# Shaping a minibinder against MarR

Our target is a bacterial regulatory protein, MarR. The site runs mostly along one long helix, where leucines and aromatic rings lie among charged side chains, and spills onto neighboring strands at one end.

Here is the target sequence: MLDEQTRYRLLKLLEANPELSQRQLAQALGISVGKVNFCLNALIERGLVKARNFRNSRNKLAYMYFLTPAGFEEKARVSLRYLKQKLQEYETLRSEIEELQNEARRMNVQTGEVLQEEAGQ

And here is our starting minibinder: SLAEKEEELKDPTKSIAFQFLDFLDILIAQLKDDLDPEEDKETWEILDDYQEDVDYWRKEVGEAKTLKEAVKEITEVWKLIKRFNRDLKNQ

Here is the predicted structure of the unmutated complex.
Amino acid sequence: MLDEQTRYRLLKLLEANPELSQRQLAQALGISVGKVNFCLNALIERGLVKARNFRNSRNKLAYMYFLTPAGFEEKARVSLRYLKQKLQEYETLRSEIEELQNEARRMNVQTGEVLQEEAGQ
Amino acid sequence: SLAEKEEELKDPTKSIAFQFLDFLDILIAQLKDDLDPEEDKETWEILDDYQEDVDYWRKEVGEAKTLKEAVKEITEVWKLIKRFNRDLKNQ
Repeated sequence: MLDEQTRYRLLKLLEANPELSQRQLAQALGISVGKVNFCLNALIERGLVKARNFRNSRNKLAYMYFLTPAGFEEKARVSLRYLKQKLQEYETLRSEIEELQNEARRMNVQTGEVLQEEAGQ
Repeated sequence: SLAEKEEELKDPTKSIAFQFLDFLDILIAQLKDDLDPEEDKETWEILDDYQEDVDYWRKEVGEAKTLKEAVKEITEVWKLIKRFNRDLKNQ
């Protein structure tokens, strides 16, 4: 079964580099060419990727792998989920810091009131 | 400091929003390559409307000064992506 991380990395790589061969994709992902072929076929079957033929500069038939609108949406959805996770971590940290700042502010007000009283006006 | 962490999240948020908008530009251009503006006028006009939305949000994302603004804007760009794909599915 194709996992979400491998699918995302493949979609991201193809978004930037539709001309990469399956061997180049395998090298970039650190997986076998056979697994790349399986993953690409799965993505094509799901309508996330489309293969197109073209003739390269040496007039040889080659393949390019393009993200479809659905493939782009899937890649964007994963990217946004990761960003949302980081924003949630930030908001939790922000809330905790605000609590500590409020406690410190209360202590500073109390300290300021004591120091003003000791100065005897 | 909290202000430093907020700033550290703002720029990546804007960068991701720009990447979404950049790819929408590519998709719109690719779809137009397959169309005749006179024979496919309705679809062409839909794509022009989305191009205007992409241009609008690119300017808004570029002008974001705070994390709160950037988060609002990437949320709207995501809604734009979903509408784009839904509308093109109906074409």

The binder has 91 residues and meets the target with its first and third helices. Every structure we discuss, and every gain, loss or lack of effect, is a computational estimate rather than a measurement. We compare each design with the best so far, which we call the working design.

## 1. Positions 9, 23 and 85

We begin by changing the binder's leucine 9 to alanine, phenylalanine 23 to isoleucine and asparagine 85 to aspartate. Leu9 rests on target Tyr90, Phe23 meets target Glu15, Leu67 and Phe72, and Asn85 hydrogen-bonds to the target's Glu73 and Pro69 backbone.

The combination is computed to be unfavorable, and gives no reliable bound structure. Smaller side chains may leave gaps, and aspartate may repel Glu73, but we cannot separate these effects.

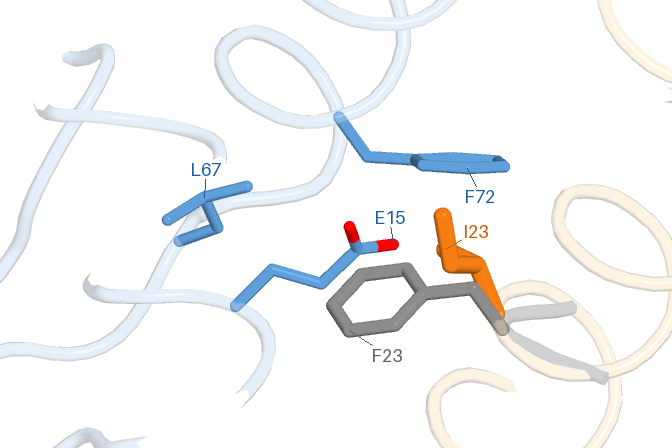
Phenylalanine 23 to isoleucine, overlaid on the earlier pose, with the old side chain gray, the new one orange, and target Glu15, Leu67 and Phe72 blue. These views use one predicted model apiece and draw its polar contacts as dashes; some don't hold up in repeat predictions, and the text doesn't count them.

## 2. Position 9

Now take one change alone, leucine 9 to tyrosine, where the binder leans on target Tyr90.

This is predicted to diminish binding, and the binder's placement becomes uncertain. Perhaps a rigid ring with a polar tip fits this space less comfortably than leucine does.

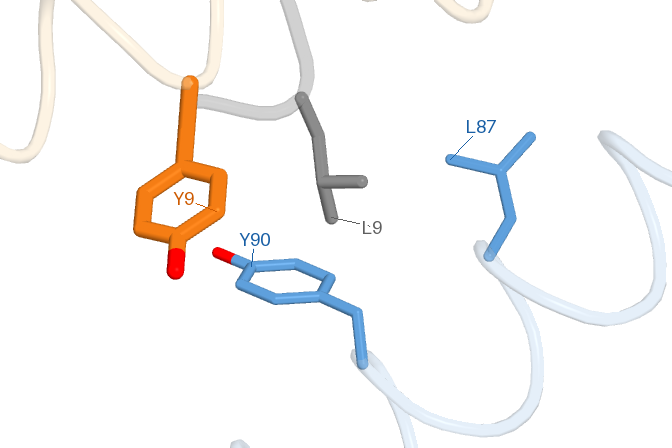
Leucine 9 to tyrosine, overlaid on the earlier pose beside target Leu87 and Tyr90.

## 3. Positions 6, 67 and 78

Next come glutamate 6 to tryptophan, leucine 67 to isoleucine and tryptophan 78 to arginine. Binder Glu6 touches target Tyr90, binder Leu67 touches target Leu87 and Tyr90, and Trp78 spreads across target Glu73, Ala76, Arg77 and Leu80.

Together they are computed to be unfavorable. We have no dependable structure to inspect, but arginine plausibly sacrifices a broad nonpolar surface while bringing positive charge near Arg77.

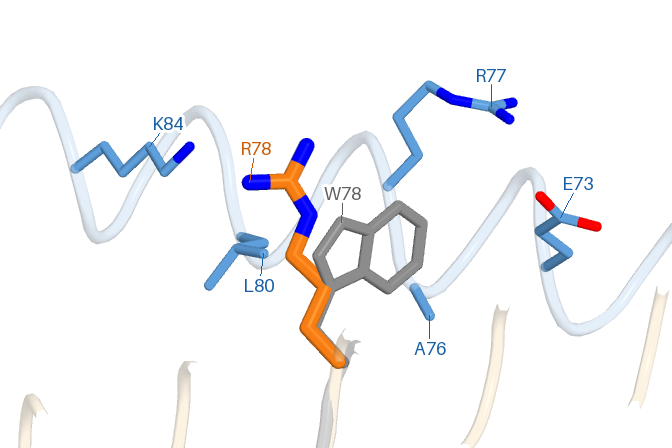
Tryptophan 78 to arginine, overlaid on the earlier pose with target Glu73, Ala76, Arg77, Leu80 and Lys84.

## 4. Positions 6, 9 and 81

Here we change glutamate 6 to aspartate, leucine 9 to alanine and isoleucine 81 to methionine. Glu6 and Leu9 lie against target Tyr90, and Ile81 against target Phe72.

The set is predicted to diminish binding, leaving the new contacts unresolved. Shortening both side chains at Tyr90 may uncover its ring, though methionine could also contribute.

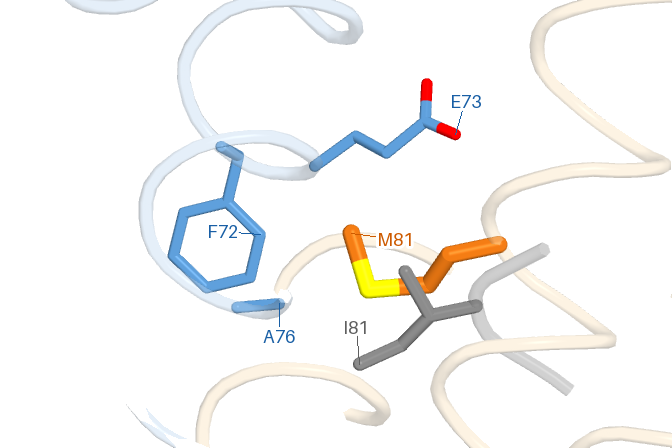
Isoleucine 81 to methionine, near target Phe72, Glu73 and Ala76.

## 5. Positions 2, 81 and 85

Consider leucine 2 to aspartate, isoleucine 81 to leucine and asparagine 85 to leucine. Leu2 sits among target Tyr90, Arg94 and Ile97. At the opposite end, Ile81 meets target Phe72, and Asn85 hydrogen-bonds to target Pro69 and Glu73.

This design is computed to be unfavorable, with no trustworthy docking arrangement. Lost nonpolar contact at one end, or lost hydrogen bonding at the other, could explain it. The start remains our working design.

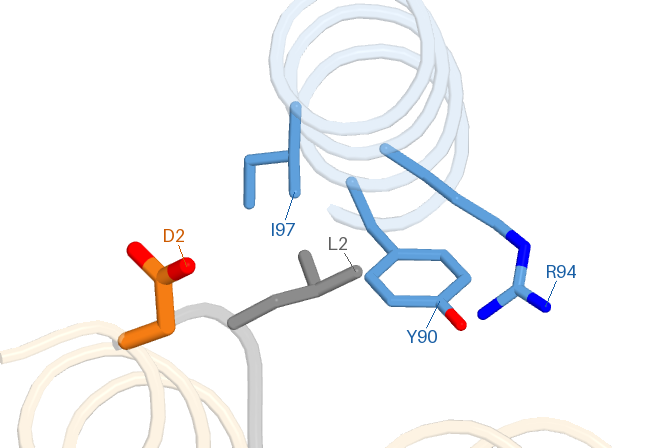
Leucine 2 to aspartate, beside target Tyr90, Arg94 and Ile97.

## 6. Position 12

What about proline 12 to glutamine? This proline sits in the binder's first helix and makes no consistent contact with the target.

The change is predicted to boost binding greatly. Gln12 reaches target Lys86, binder Leu9 now touches that lysine too, and binder Glu6 gains a hydrogen bond to target Tyr90. Proline lacks the backbone hydrogen a regular helix needs, so replacing it probably lets this whole stretch settle against the target. We carry Gln12 forward.

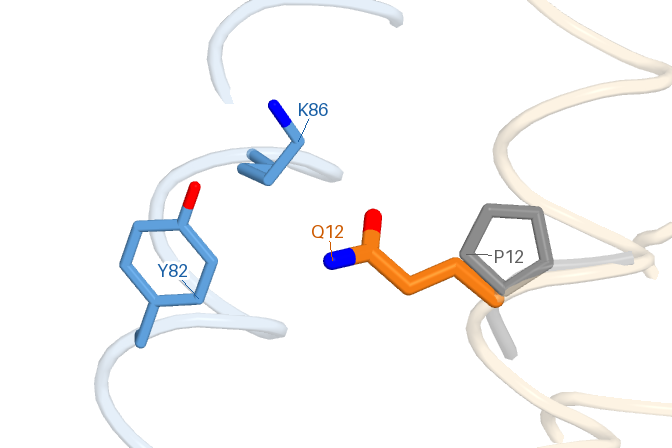
Proline 12 to glutamine, with target Tyr82 and Lys86.

## 7. Positions 9, 27 and 81

We now change leucine 9 to tyrosine, leucine 27 to lysine and isoleucine 81 to threonine. Leu9 contacts target Lys86 and Tyr90, while Leu27 and Ile81 approach target Phe72 from different helices.

The result is computed to be strongly unfavorable, and the complex is poorly defined. Tyr9 has already fared badly alone, and more polar neighbors around Phe72 may add to the cost.

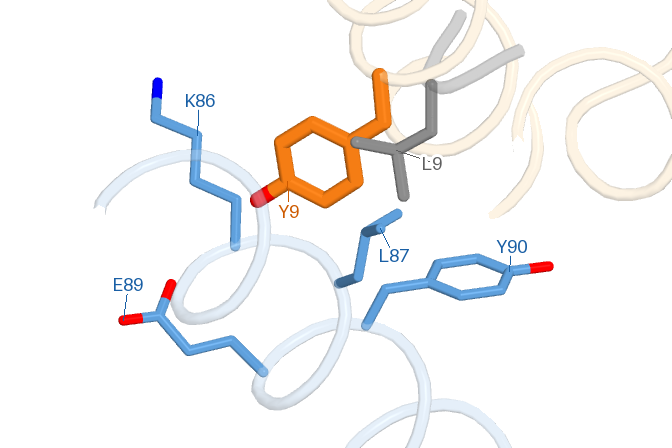
Leucine 9 to tyrosine, among target Lys86, Leu87, Glu89 and Tyr90.

## 8. Positions 12, 16 and 20

Along the first helix, we change glutamine 12 to isoleucine, isoleucine 16 to valine and phenylalanine 20 to tyrosine. Gln12 meets target Lys86, Ile16 grazes target Leu83, and Phe20 nestles among target Phe72, Ala76, Ser79 and Leu80.

These changes are predicted to diminish binding sharply, and no clear binding mode emerges. Tyrosine's hydroxyl may be hard to bury, and isoleucine, which branches next to the backbone, may suit the helix less than glutamine.

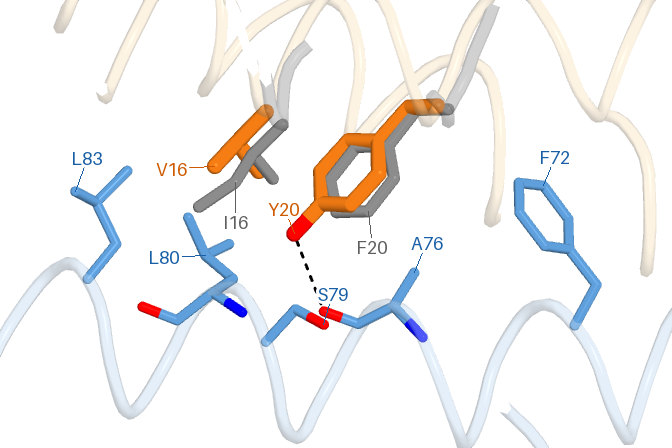
Phenylalanine 20 to tyrosine and isoleucine 16 to valine, with target Phe72, Ala76, Ser79, Leu80 and Leu83.

## 9. Position 9

Now we try leucine 9 to glutamate, where the binder touches target Lys86 and Tyr90.

It is computed to be unfavorable. Glu9 only brushes target Lys86, Leu87 and Tyr90, and binder Leu2 loses contact with target Leu93. You might expect a salt bridge to the lysine, but none appears. Leucine's nonpolar bulk seems more useful here than an opposite charge.

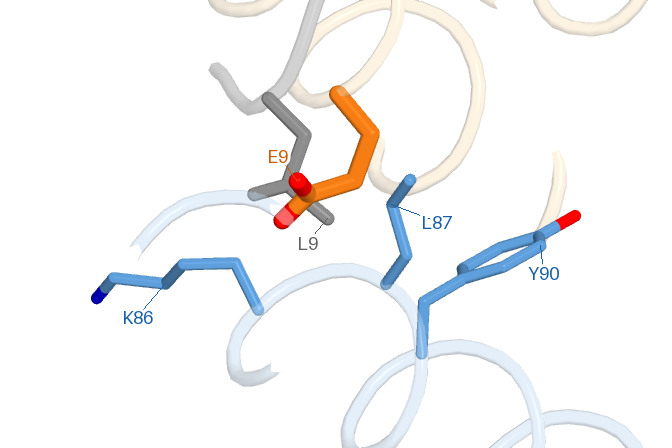
Leucine 9 to glutamate, facing target Lys86, Leu87 and Tyr90.

## 10. Positions 6, 13 and 81

This design combines glutamate 6 to tryptophan, threonine 13 to arginine and isoleucine 81 to tyrosine. Glu6 hydrogen-bonds to target Tyr90, Thr13 rests on target Leu83, and Ile81 on target Phe72.

The trio is predicted to diminish binding substantially. We cannot place the binder with confidence, but every replacement is larger, so crowding is a reasonable guess, along with loss of the glutamate's hydrogen bond.

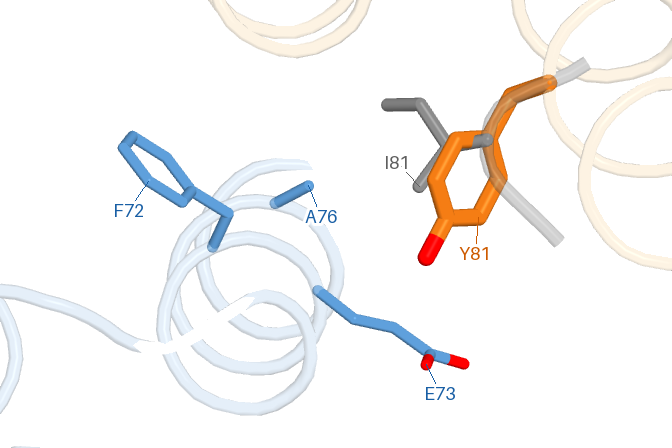
Isoleucine 81 to tyrosine, near target Phe72, Glu73 and Ala76.

## 11. Position 71

In the third helix, valine 71 to isoleucine adds one carbon to a side chain touching target Leu87.

Predicted binding is essentially unchanged. Ile71 keeps the same partner, so there seems to be room for the carbon but little reward. A distant salt bridge appears between binder Asp34 and target Arg52, without evident benefit. We keep Val71.

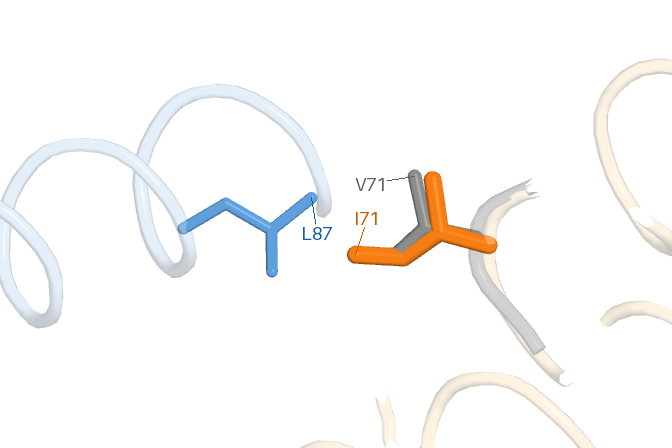
Valine 71 to isoleucine, against target Leu87.

## 12. Positions 12, 81 and 85

Next are glutamine 12 to glutamate, isoleucine 81 to valine and asparagine 85 to alanine. Gln12 touches target Lys86, Ile81 touches target Phe72, and Asn85 hydrogen-bonds to target Pro69 and Glu73.

Taken together, they are computed to be unfavorable. Glu12 turns to hydrogen-bond with target Tyr82, Val81 stays on Phe72, and Ala85 scarcely reaches Glu73. Binder Leu27 also loses Phe72. Looser packing around that ring may matter, though no single change can be blamed.

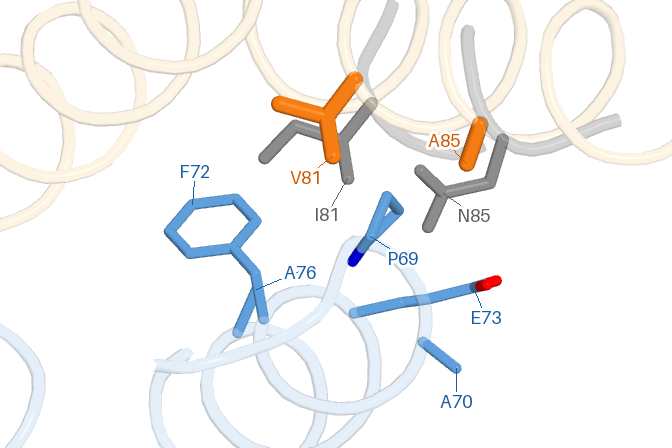
Asparagine 85 to alanine and isoleucine 81 to valine, with target Pro69, Ala70, Phe72, Glu73 and Ala76.

## 13. Position 16

Isoleucine 16 to leucine simply moves a branch on a side chain that skims target Leu83.

This is predicted to boost binding. Leu16 settles against target Ser79, binder Gln12 gains a hydrogen bond to target Lys86, and binder Asn85 packs against target Glu73. Leucine's shape and greater preference for helices probably improve the seating. It joins the working design.

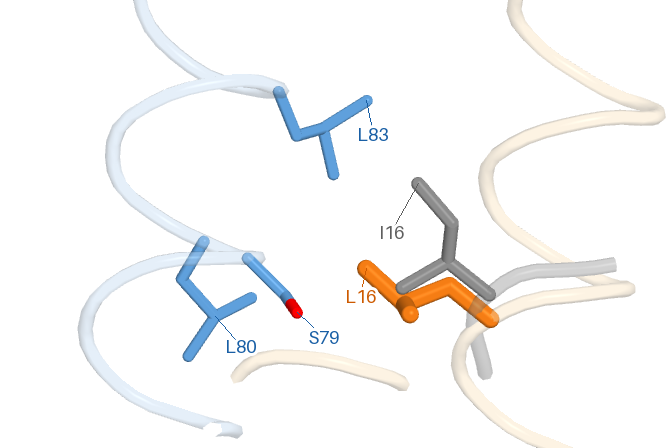
Isoleucine 16 to leucine, beside target Ser79, Leu80 and Leu83.

## 14. Positions 5, 31 and 81

We change lysine 5 to isoleucine, leucine 31 to isoleucine and isoleucine 81 to tryptophan. Lys5 lies along target Tyr90 and Leu93, Leu31 has no regular target partner, and Ile81 now meets target Phe72 and Glu73.

The combination is computed to be favorable. Trp81 covers target Pro69, Phe72 and Glu73, hydrogen-bonding to the last. Ile5 retains only Tyr90, and Ile31 stays off the interface.

Elsewhere, binder Leu16 gains target Leu80, binder Gln19 hydrogen-bonds to target Lys75, and binder Phe23 trades target Glu15 for Thr68. Binder Phe20 and Leu24 lose target Ser79 and Phe72, respectively. Tryptophan's broad ring may drive the gain, but it is not tested alone. All three changes go forward.

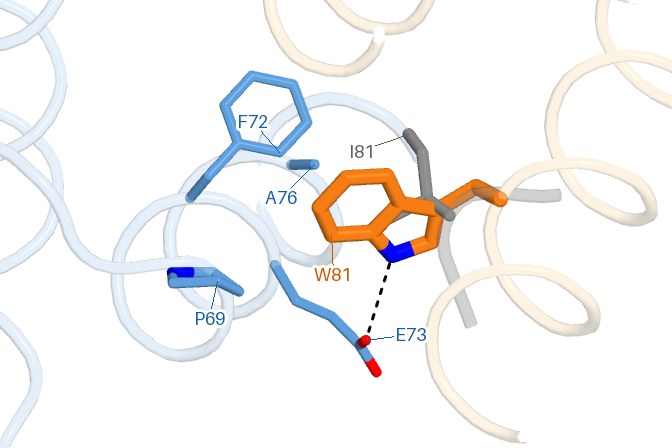
Isoleucine 81 to tryptophan, with target Pro69, Phe72, Glu73 and Ala76.

## 15. Positions 5, 81 and 85

Now two reversals, isoleucine 5 to lysine and tryptophan 81 to isoleucine, accompany asparagine 85 to alanine. Ile5 touches target Tyr90, and Trp81 spans target Pro69, Phe72 and Glu73. Asn85 by now hardly reaches Pro69.

These changes are predicted to boost binding. Lys5 regains target Leu93, Ile81 meets Phe72 and Glu73, and Ala85 fits against Pro69 and Glu73. Binder Leu16 shifts from target Leu80 to Leu83, binder Phe20 recovers target Ser79, binder Phe23 returns to target Glu15, and binder Gln19 loses its hydrogen bond.

Small, helix-friendly alanine may allow a closer approach. Yet it also appears in design 12, so any benefit seems to depend on its company. This becomes the working design.

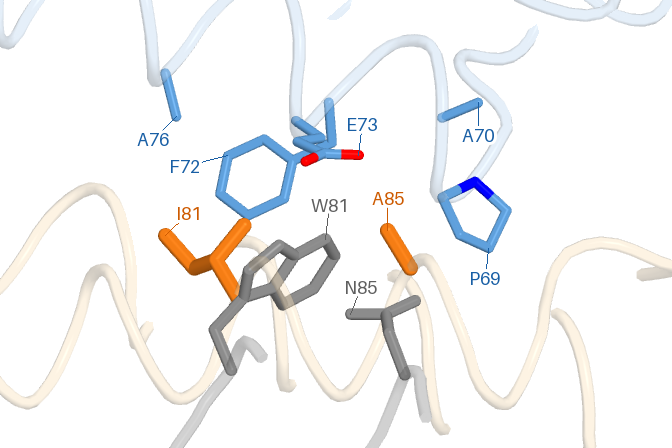
Tryptophan 81 to isoleucine and asparagine 85 to alanine, with target Pro69, Ala70, Phe72, Glu73 and Ala76.

## 16. Positions 16, 34 and 88

Here we have leucine 16 to methionine, aspartate 34 to alanine and leucine 88 to phenylalanine. Leu16 contacts target Ser79 and Leu83, Asp34 forms a salt bridge with target Arg52, and Leu88 touches target Pro69.

The computed effect is about neutral. Met16 and Phe88 keep the same partners, the salt bridge disappears, and binder Leu27 picks up Pro69. Either the bridge is worth little or the new packing offsets its loss. The working design stands.

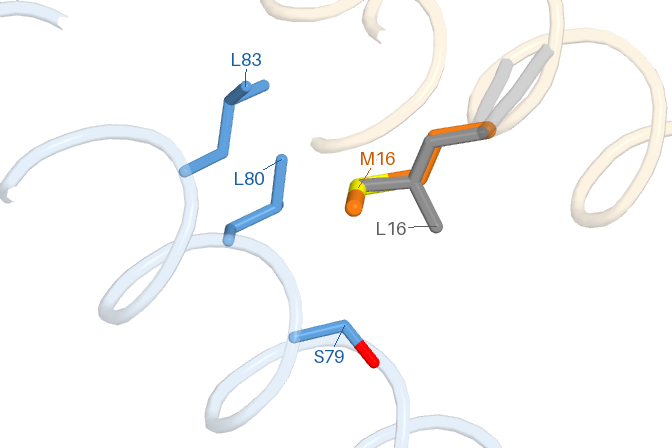
Leucine 16 to methionine, beside target Ser79, Leu80 and Leu83.

## 17. Positions 2, 20 and 34

Take leucine 2 to arginine, phenylalanine 20 to serine and aspartate 34 to glutamate. Leu2 rests on target Tyr90 and Arg94, Phe20 on target Phe72, Ala76, Ser79 and Leu80, and Asp34 pairs with target Arg52.

This set is computed to be highly unfavorable, and yields no convincing complex. Serine likely leaves a hollow in the middle of the interface, while arginine may be repelled by Arg94. We keep none of these changes.

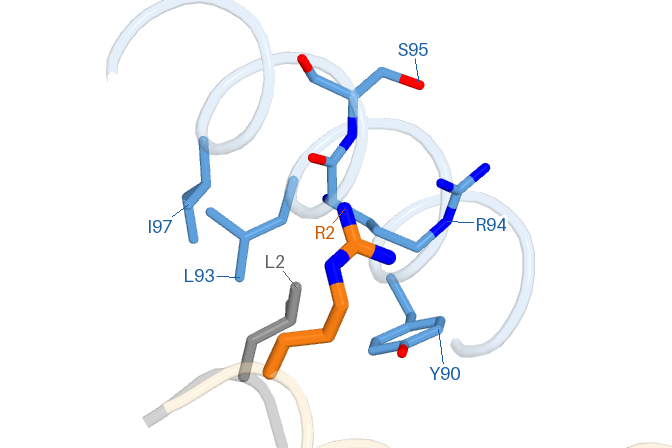
Leucine 2 to arginine, overlaid on the earlier pose with target Tyr90, Leu93, Arg94, Ser95 and Ile97.

## What MarR asks of a binder

Our best overall is design 15: SLAEKEEELKDQTKSLAFQFLDFLDILIAQIKDDLDPEEDKETWEILDDYQEDVDYWRKEVGEAKTLKEAVKEITEVWKLIKRFARDLKNQ

It differs from the start by proline 12 to glutamine, isoleucine 16 to leucine, leucine 31 to isoleucine and asparagine 85 to alanine. Together these are predicted to boost binding greatly, and the interface is modelled with confidence.

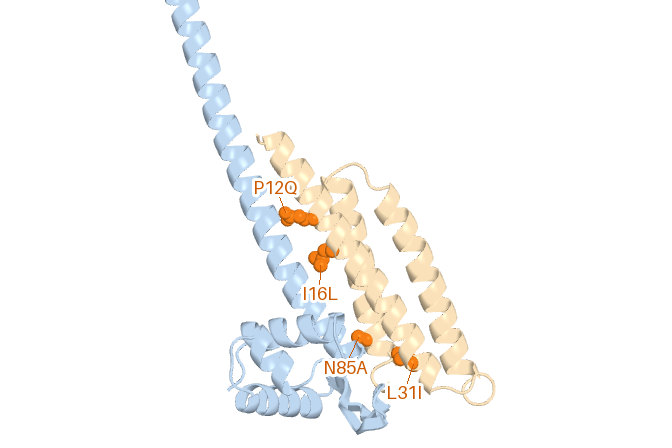
The final complex, with the target pale blue, the binder pale orange, and side chains that differ from the start as orange spheres.

So what do the predictions favor? In the center, they favor aromatic rings at binder positions 20 and 78, covering target Ala76 and Leu80, with binder Phe23, Leu24, Leu27 and Ile81 gathered around target Phe72. Tryptophan can also serve at 81. Binder Leu67, Val71 and Ile74 continue this nonpolar strip along the target's leucines.

Around target Tyr90, they favor leucines at binder positions 2 and 9 and a hydrogen-bonding glutamate at 6. The clearest single gains come from helix-friendly glutamine at 12 and leucine at 16. Near target Pro69, alanine can suit binder position 85, depending on its neighbors.

The predictions argue against proline at 12 and tyrosine or glutamate at 9. Less directly, since these changes come in groups, they discourage charge at 2, 27 or 78 and a hydroxyl at 20. Above all, they favor a regular first helix that holds well-fitted nonpolar side chains against the target.